# Side-chain replacements in a minibinder against a CopG family protein

The target was a ribbon-helix-helix protein of the CopG family, from Eubacteriales.

Target sequence: MRKRSVGINVRVSVTEKRKMTLMAKRCGLSLSEYLRQRALGYEPGGHPPKEVFDVLDKLDEMAESCSVRDGAAINAQTDRLRDLLIGGN

Starting binder sequence: MKRRWREFARLLRRLGFSPEFVRLLFRFARSDDPPSKEEFRELVRLMRENRLPERHYAYLEYKAEKGGRANKRGTRSMLDRIIERLVEAAAR

Computed backbone of the complex, before any changes:
């Protein structure tokens, strides 16, 4: 069952709509999704605690000290995490 | 793809990104020379000023505050991913 069945109307100036549309495009989001995230207190591009970044750095260090094959496997997983952190979409 | 840096820069400028940001971003993308700590901080400042999502620059901001090196694999990988997403967004 869909939870997004209710519309909201907000009137804005032409200039505001253009700016909001550009800001949404910078984030890779539709205007509706951009507005939803901002209104619900999600920063578009919210981020995890700094401890997550420290773990990523440690994993990068481990990859440098492993064999080429094992290091490549670690890099593949950390790169996937980087994709998820940026939004992957 | 790599010979289209001029076109990619045009696309980013159409999204309203400042010329300073676009120039510095592509300097990092195209150069093997490590940027200075000052240049790295300036890139993060420009990302914030140009209203990029925090998820794009949060890791880089963490590295800049910690004194991280721009040529570390993780930092380079993150920068490349940010650039790819911005170019894709501009191409839409």
């Amino acid at each position: 069952m869909r939870k997004r069945s209710v519309g909201i109307n907000v009137r804005v100036s032409v200039t505001e709509k253009r700016k909001m549309t550009l800001m949404a495009k910078r984030c890779g989001l539709s205007l509706s999704e951009y507005l939803r995230q901002r209104a619900l207190g999600y920063e578009p591009g919210g981020h995890p605690p700094k401890e997550v970044f420290d773990v990523l750095d440690k994993l990068d260090e481990m990859a440098e000290s492993c064999s080429v094959r094992d290091g490549a496997a670690i890099n593949a997983q950390t790169d996937r995490l980087r994709d998820l952190l940026i939004g992957g979409n | 793809m790599k010979r289209r840096w001029r076109e990619f820069a045009r696309l980013l400028r159409r999204l309203g990104f400042s010329p300073e940001f676009v120039r510095l971003l592509f300097r990092f993308a195209r150069s093997d020379d490590p940027p200075s700590k000052e240049e790295f901080r300036e890139l993060v400042r420009l990302m914030r000023e140009n209203r990029l999502p925090e998820r794009h620059y949060a890791y880089l901001e963490y590295k800049a505050e910690k004194g991280g090196r721009a040529n570390k694999r993780g930092t380079r990988s993150m920068l490349d991913r940010i650039i790819e997403r911005l170019v894709e967004a501009a191409a839409r």

All structures and binding outcomes described here were predicted, not measured.

## Arg51→Gly and Lys72→Glu

In the starting binder, loop residue Arg51 lay near the target's Arg38, while Lys72 in helix 5 made no lasting contact. Together, the replacements were predicted to favor binding, and this variant became the reference, the design to build on and compare against. Gly51 only brushed target Cys27, so the gain probably came from relieving repulsion between the arginines, although neither replacement was tested alone.

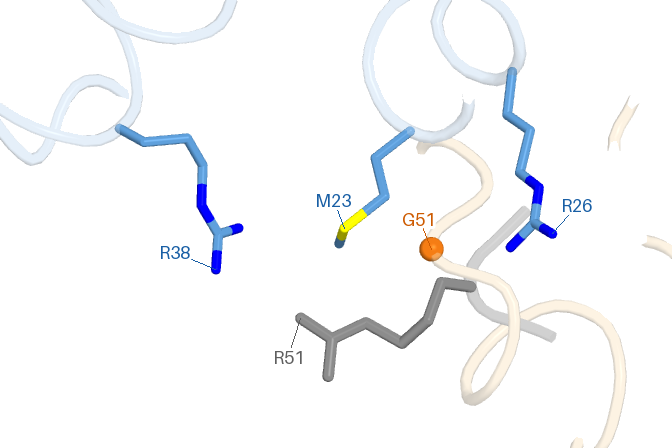
Arg51→Gly near target Met23, Arg26 and Arg38, with the old side chain gray, the new residue orange and the target's residues blue. Here and below, any dashes link polar atoms that lie close in one sampled model; only those that persist from model to model count as bonds in the text.

## Glu54→Gln and Asn71→Pro

Glu54 in binder helix 4 hydrogen-bonded to target His47, close to the like-charged Glu43. Loop residue Asn71 hydrogen-bonded to target Asp57 and Asp60. Swapped into the reference, the pair impaired modelled binding. Gln54 still rested against His47, but all these hydrogen bonds disappeared, perhaps outweighing the relief of repulsion.

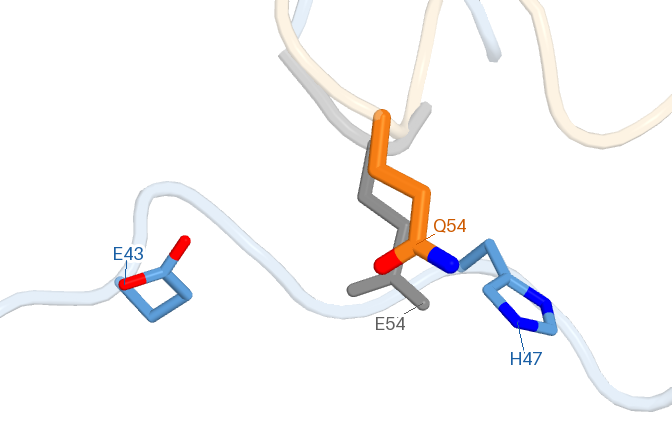
Glu54→Gln beside target Glu43 and His47.

## Leu15→Gln, Tyr62→Gln and Arg85→His

The binder's Leu15 touched target Lys25 and Arg26, its Tyr62 lay against Lys50, Phe53 and Asp54, and its Arg85 against Ile86 and Gly87. With the replacements introduced, predicted binding stayed about the same, and the reference was kept. Some packing was lost, but Gln15 and Gln62 retained the hydrogen bonds to Arg26 and Asp54, and His85 still met Ile86. New bonds to the target's backbone may have compensated.

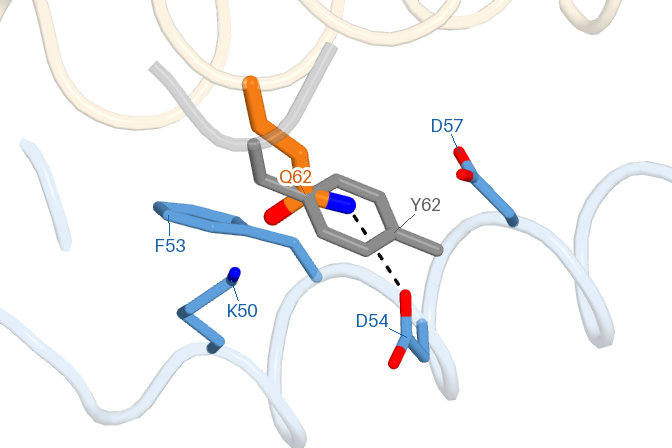
Tyr62→Gln among target Lys50, Phe53, Asp54 and Asp57.

## Phe17→Ser and Met78→Trp

Phe17, in a binder loop, leaned on target Arg26, and Met78 in helix 5 on target Arg82 and Ile86. The variant's computed affinity decreased. Trp78 additionally reached target Phe53 and Leu85, but Ser17 let go of Arg26, and binder residues 15 and 16 lost their backbone hydrogen bonds to it. Phe17 may have held that segment in place.

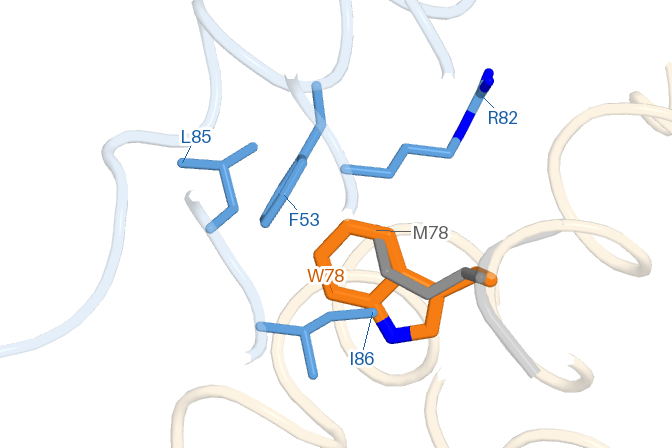
Met78→Trp with target Phe53, Arg82, Leu85 and Ile86.

## Leu52→Asp, Ser77→Glu and Arg81→Phe

Binder loop residue Leu52 touched target Arg26. In helix 5, Ser77 hydrogen-bonded to target Asp79, and Arg81 formed salt bridges with Asp79 and Asp83. Modelling suggested that the replacements severely hindered recognition, and gave no reliable bound structure. Removing a positive charge and adding a negative one beside these aspartates was a plausible cause.

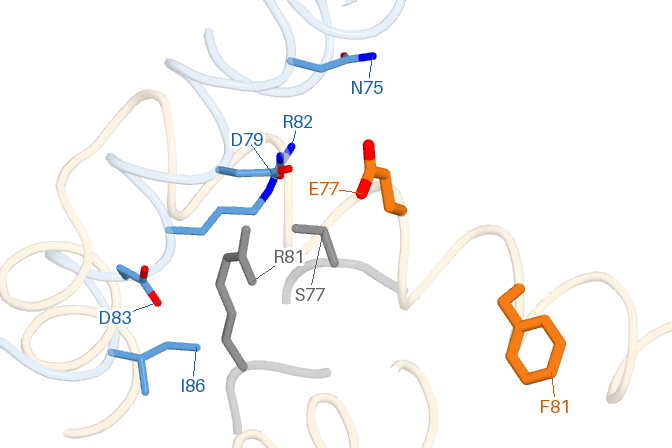
Arg81→Phe and Ser77→Glu overlaid on the reference pose, with target Asn75, Asp79, Arg82, Asp83 and Ile86.

## Asn71→Asp and Arg85→Trp

The binder's Asn71 bonded to target Asp57 and Asp60, while its Arg85 covered Ile86 and Gly87. After the replacements, the binder was expected to hold on more loosely than the reference. Trp85 spread onto target Arg26, Cys27 and Gly28, but Asp71 lost both partners, presumably because a carboxylate repels the aspartates to which an amide can donate hydrogen bonds.

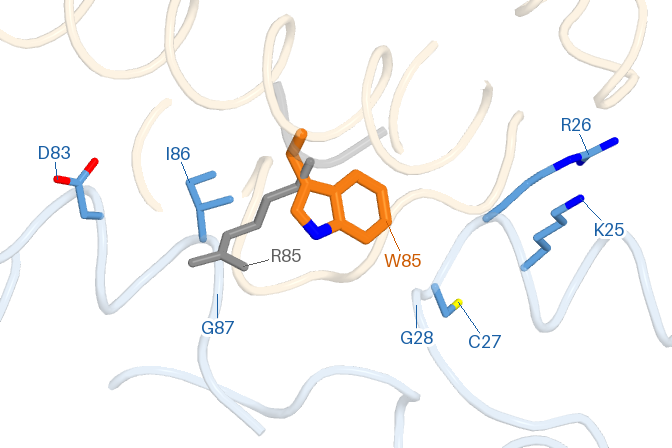
Arg85→Trp with target Lys25 to Gly28, Asp83, Ile86 and Gly87.

## Glu54→Gln, Asn71→Pro and Met78→Trp

In the reference, Glu54 bonded to target His47, Asn71 to target Asp57 and Asp60, and Met78 met target Arg82 and Ile86. This combination appeared favorable to predicted binding and became the reference. Gln54 and Pro71 again gave up the hydrogen bonds, while Trp78 added target Phe53 and Leu85. Since the same pair without tryptophan had fared worse, Met78→Trp made the difference, probably by covering more hydrophobic surface. That also implicated Phe17→Ser in the earlier setback with tryptophan.

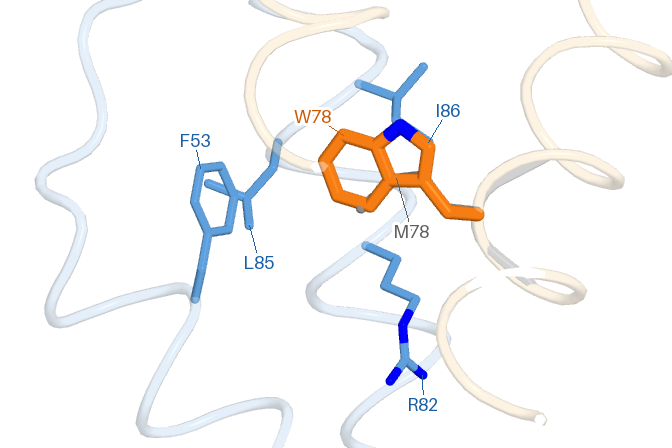
Met78→Trp among target Phe53, Arg82, Leu85 and Ile86.

## Pro53→Tyr and Ala90→Gln

Pro53, in the loop before binder helix 4, nestled against target Cys27 and Pro44. Ala90 in helix 5 only grazed target Lys25. The replacements greatly impaired computed binding, leaving the binder's placement uncertain. Tyrosine may have been too bulky for the site, or the loop may have needed proline's rigidity.

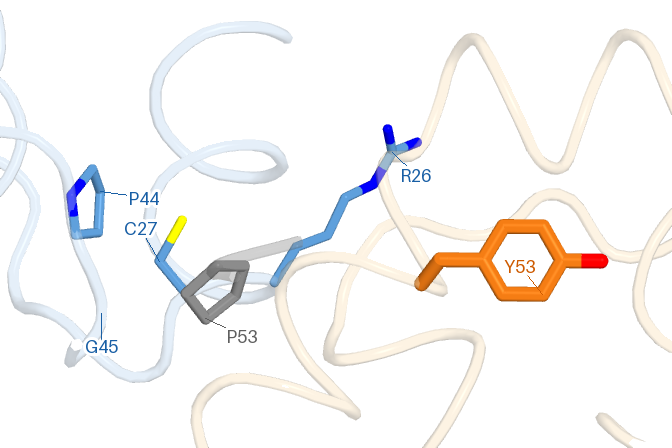
Pro53→Tyr overlaid on the reference pose, with target Arg26, Cys27, Pro44 and Gly45.

## Arg55→His, His56→Met and Ser77→Tyr

In binder helix 4, Arg55 touched target Gly45 and bonded to the backbone of Ile86, which His56 skimmed. Ser77 bonded to target Asp79. When the replacements were introduced, predicted binding weakened. His55 kept the backbone bond but lost Gly45, Met56 remained marginal, and Tyr77 bonded to target Asp83 instead. Binder residues 15 and 50 also lost their bonds to target Arg26, suggesting a shifted fit.

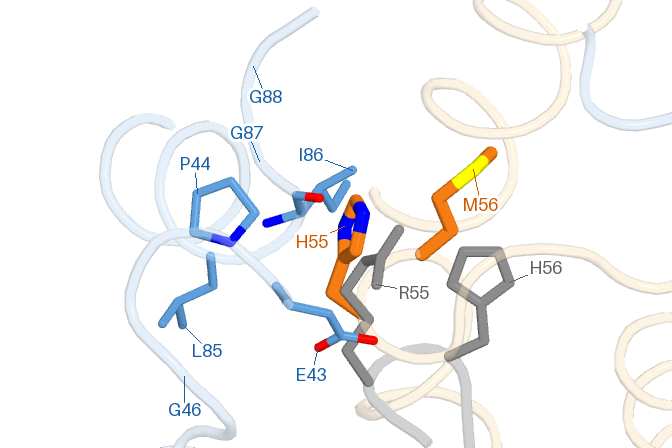
Arg55→His and His56→Met with target Glu43, Pro44, Gly46 and Leu85 to Gly88.

## Tyr59→Lys, Arg73→Gly and Ile82→Glu

Tyr59 in binder helix 4 lay against target Phe53 and bonded to Asp57. In helix 5, Arg73 paired with target Asp79, and Ile82 met target Ile86. Predicted affinity fell sharply, and no dependable complex emerged. Placing charges against two hydrophobic residues was probably costly, as was perhaps the removal of a salt bridge.

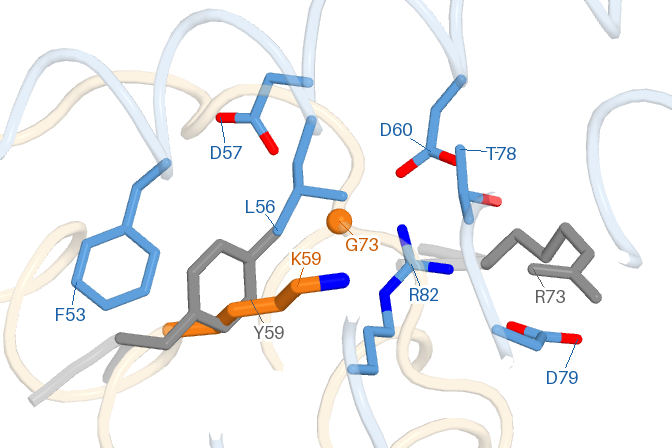
Tyr59→Lys and Arg73→Gly overlaid on the reference pose, with target residues including Phe53, Asp57 and Asp79.

## Gln54→Leu, Glu65→Asp and Lys66→Met

Along binder helix 4, Gln54 brushed target Pro44 and His47, while Glu65 and Lys66 formed salt bridges with target Lys50 and Asp57, respectively. The model indicated much poorer recognition and could not place the binder with confidence. Shortening one charged side chain and neutralizing the other may have broken both bridges, though leucine's part remained unknown.

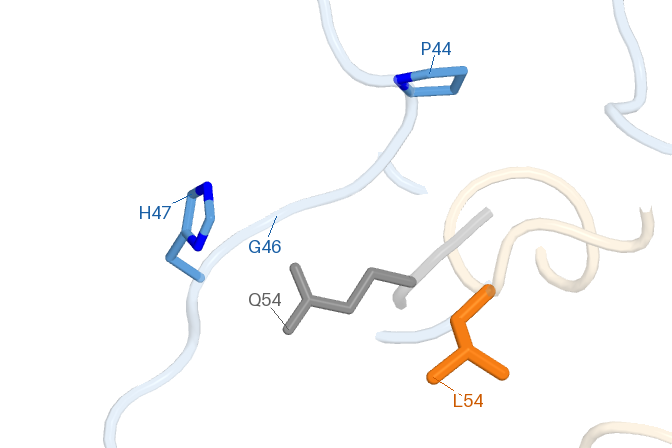
Gln54→Leu overlaid on the reference pose, with target Pro44, Gly46 and His47.

## Arg14→Ser, Leu52→Val and Tyr62→Asp

The binder's Arg14 grazed target Leu22, its Leu52 met Arg26, and its Tyr62 spanned Lys50, Phe53 and Asp54. The variant was predicted to hold on far more loosely than the reference, in no well-defined orientation. Asp62 was a likely contributor, since it lacked the aromatic ring and would face the like-charged Asp54.

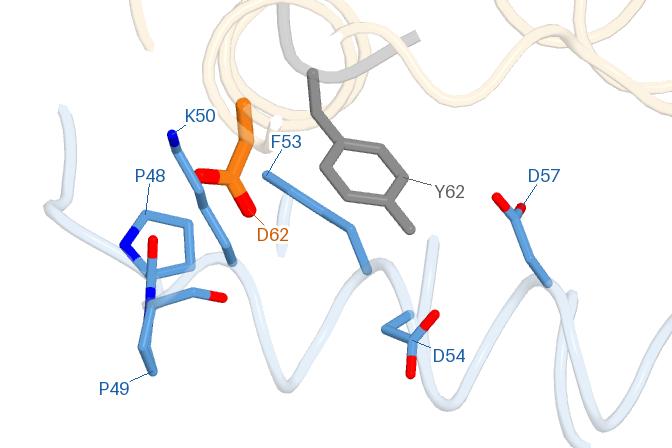
Tyr62→Asp overlaid on the reference pose, with target residues including Lys50, Phe53, Asp54 and Asp57.

## Ser77→Arg, Arg85→His and Ala89→Gln

In binder helix 5, Ser77 hydrogen-bonded to target Asp79, whereas Arg85 and Ala89 made only glancing contacts. The replacements seemed favorable to modelled binding, and the variant became the reference. Arg77 formed a salt bridge with Asp79 despite the nearby target Arg82, His85 settled against target Ile86, and Gln89 made no lasting contact. Elsewhere, binder Arg48 paired with target Glu43. The new charge pairs and packing may all have contributed.

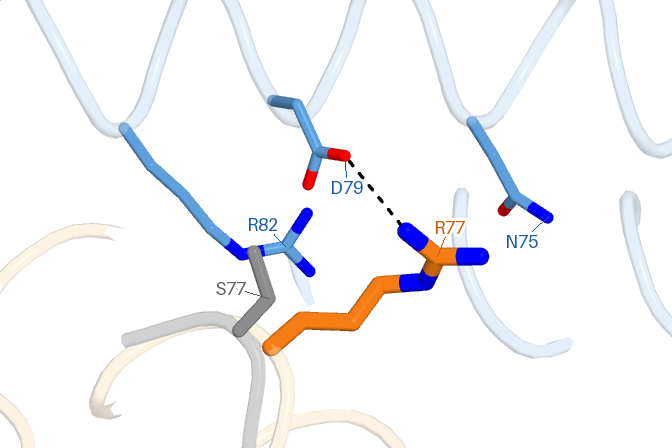
Ser77→Arg with target Asn75, Asp79 and Arg82.

## Glu49→Ala, Leu52→Ile and Arg73→Tyr

The binder's Glu49 skimmed target Met23, its Leu52 touched Arg26, and its Arg73 now paired with Glu64. Swapped into the reference, the replacements strongly impaired predicted binding. Ala49 and Ile52 lost contact, and Tyr73 traded the salt bridge for a hydrogen bond to target Asn75. Binder Arg48 also parted from target Glu43, so losses at several sites probably added up.

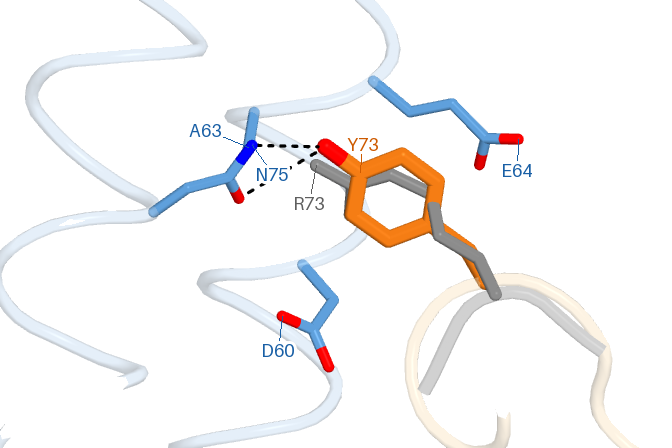
Arg73→Tyr with target Asp60, Ala63, Glu64 and Asn75.

## Asn50→Gln and Gln54→Asp

Asn50 in binder helix 3 made a backbone hydrogen bond to target Arg26. Gln54 lay against target Glu43 and His47 and bonded to Pro44, backbone to backbone. With both replaced, computed binding weakened. Gln50 kept its bond, but Asp54 lost those contacts, probably repelled by Glu43, which also lost its bridge to binder Arg48.

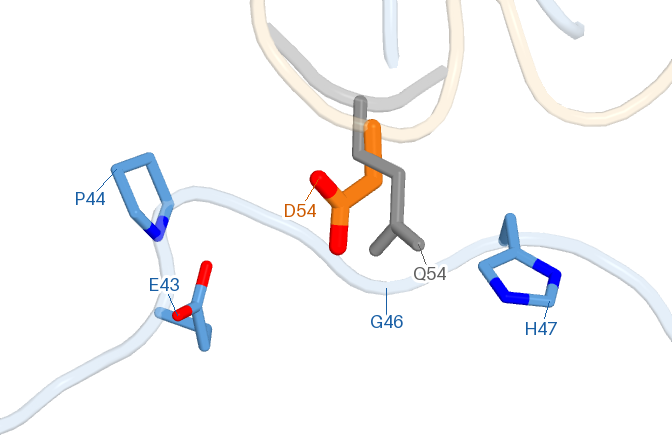
Gln54→Asp with target Glu43, Pro44, Gly46 and His47.

## Leu15→Thr, Val44→Ile and Glu49→Ala

Leu15 in binder helix 1 made a backbone hydrogen bond to target Arg26. In helix 3, Val44 had no lasting contact, and Glu49 skimmed target Met23. The variant's predicted affinity increased, making it the reference. Thr15, Ile44 and Ala49 behaved like their predecessors, so the contacts did not explain the gain.

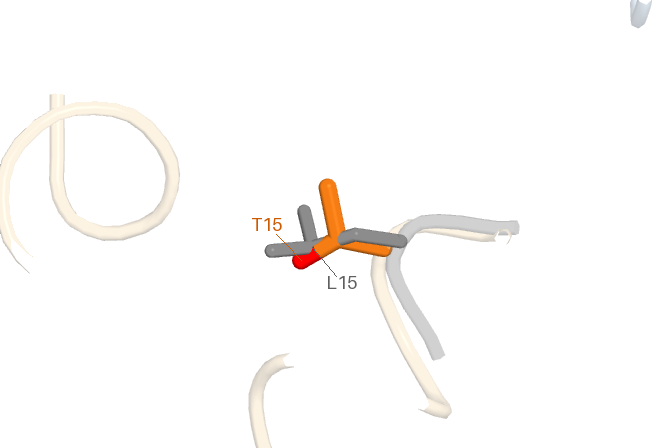
Leu15→Thr, with no target residue near enough to be drawn.

## What the target wanted from a binder

This last variant was the best overall, predicted to bind far better than the starting design.

Final binder sequence: MKRRWREFARLLRRTGFSPEFVRLLFRFARSDDPPSKEEFRELIRLMRANGLPQRHYAYLEYKAEKGGRAPERGTRRWLDRIIEHLVEQAAR

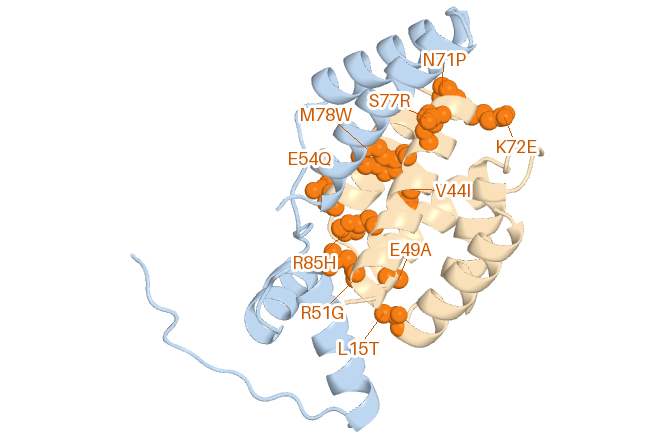
The final complex, with the target pale blue, the binder pale orange and side chains that differ from the start as orange spheres.

The predictions favored an interface carried by binder helices 4 and 5. A large aromatic at position 78 covered target Phe53, Leu85 and Ile86, supported by Tyr59, Tyr62 and Ile82. Around this hydrophobic center, the binder's Lys63, Lys66, Arg77 and Arg81 paired with target Asp57, Asp54, Asp79 and Asp83, respectively. In the binder's loops, an aromatic Phe17 and a compact Pro53 suited target Arg26 and Cys27, while Gln54 and Arg48 provided a neutral and a positive neighbor for target Glu43.

The predictions disfavored variants that put aspartate or glutamate beside target acids, as with binder Asp54, Asp62, Asp71 and Glu77, as well as those that charged positions 59 and 82, removed the basic residues at 66, 73 or 81, or replaced Leu52. Because replacements came in groups, most of these preferences remained inferences, with tryptophan at position 78 the most directly supported.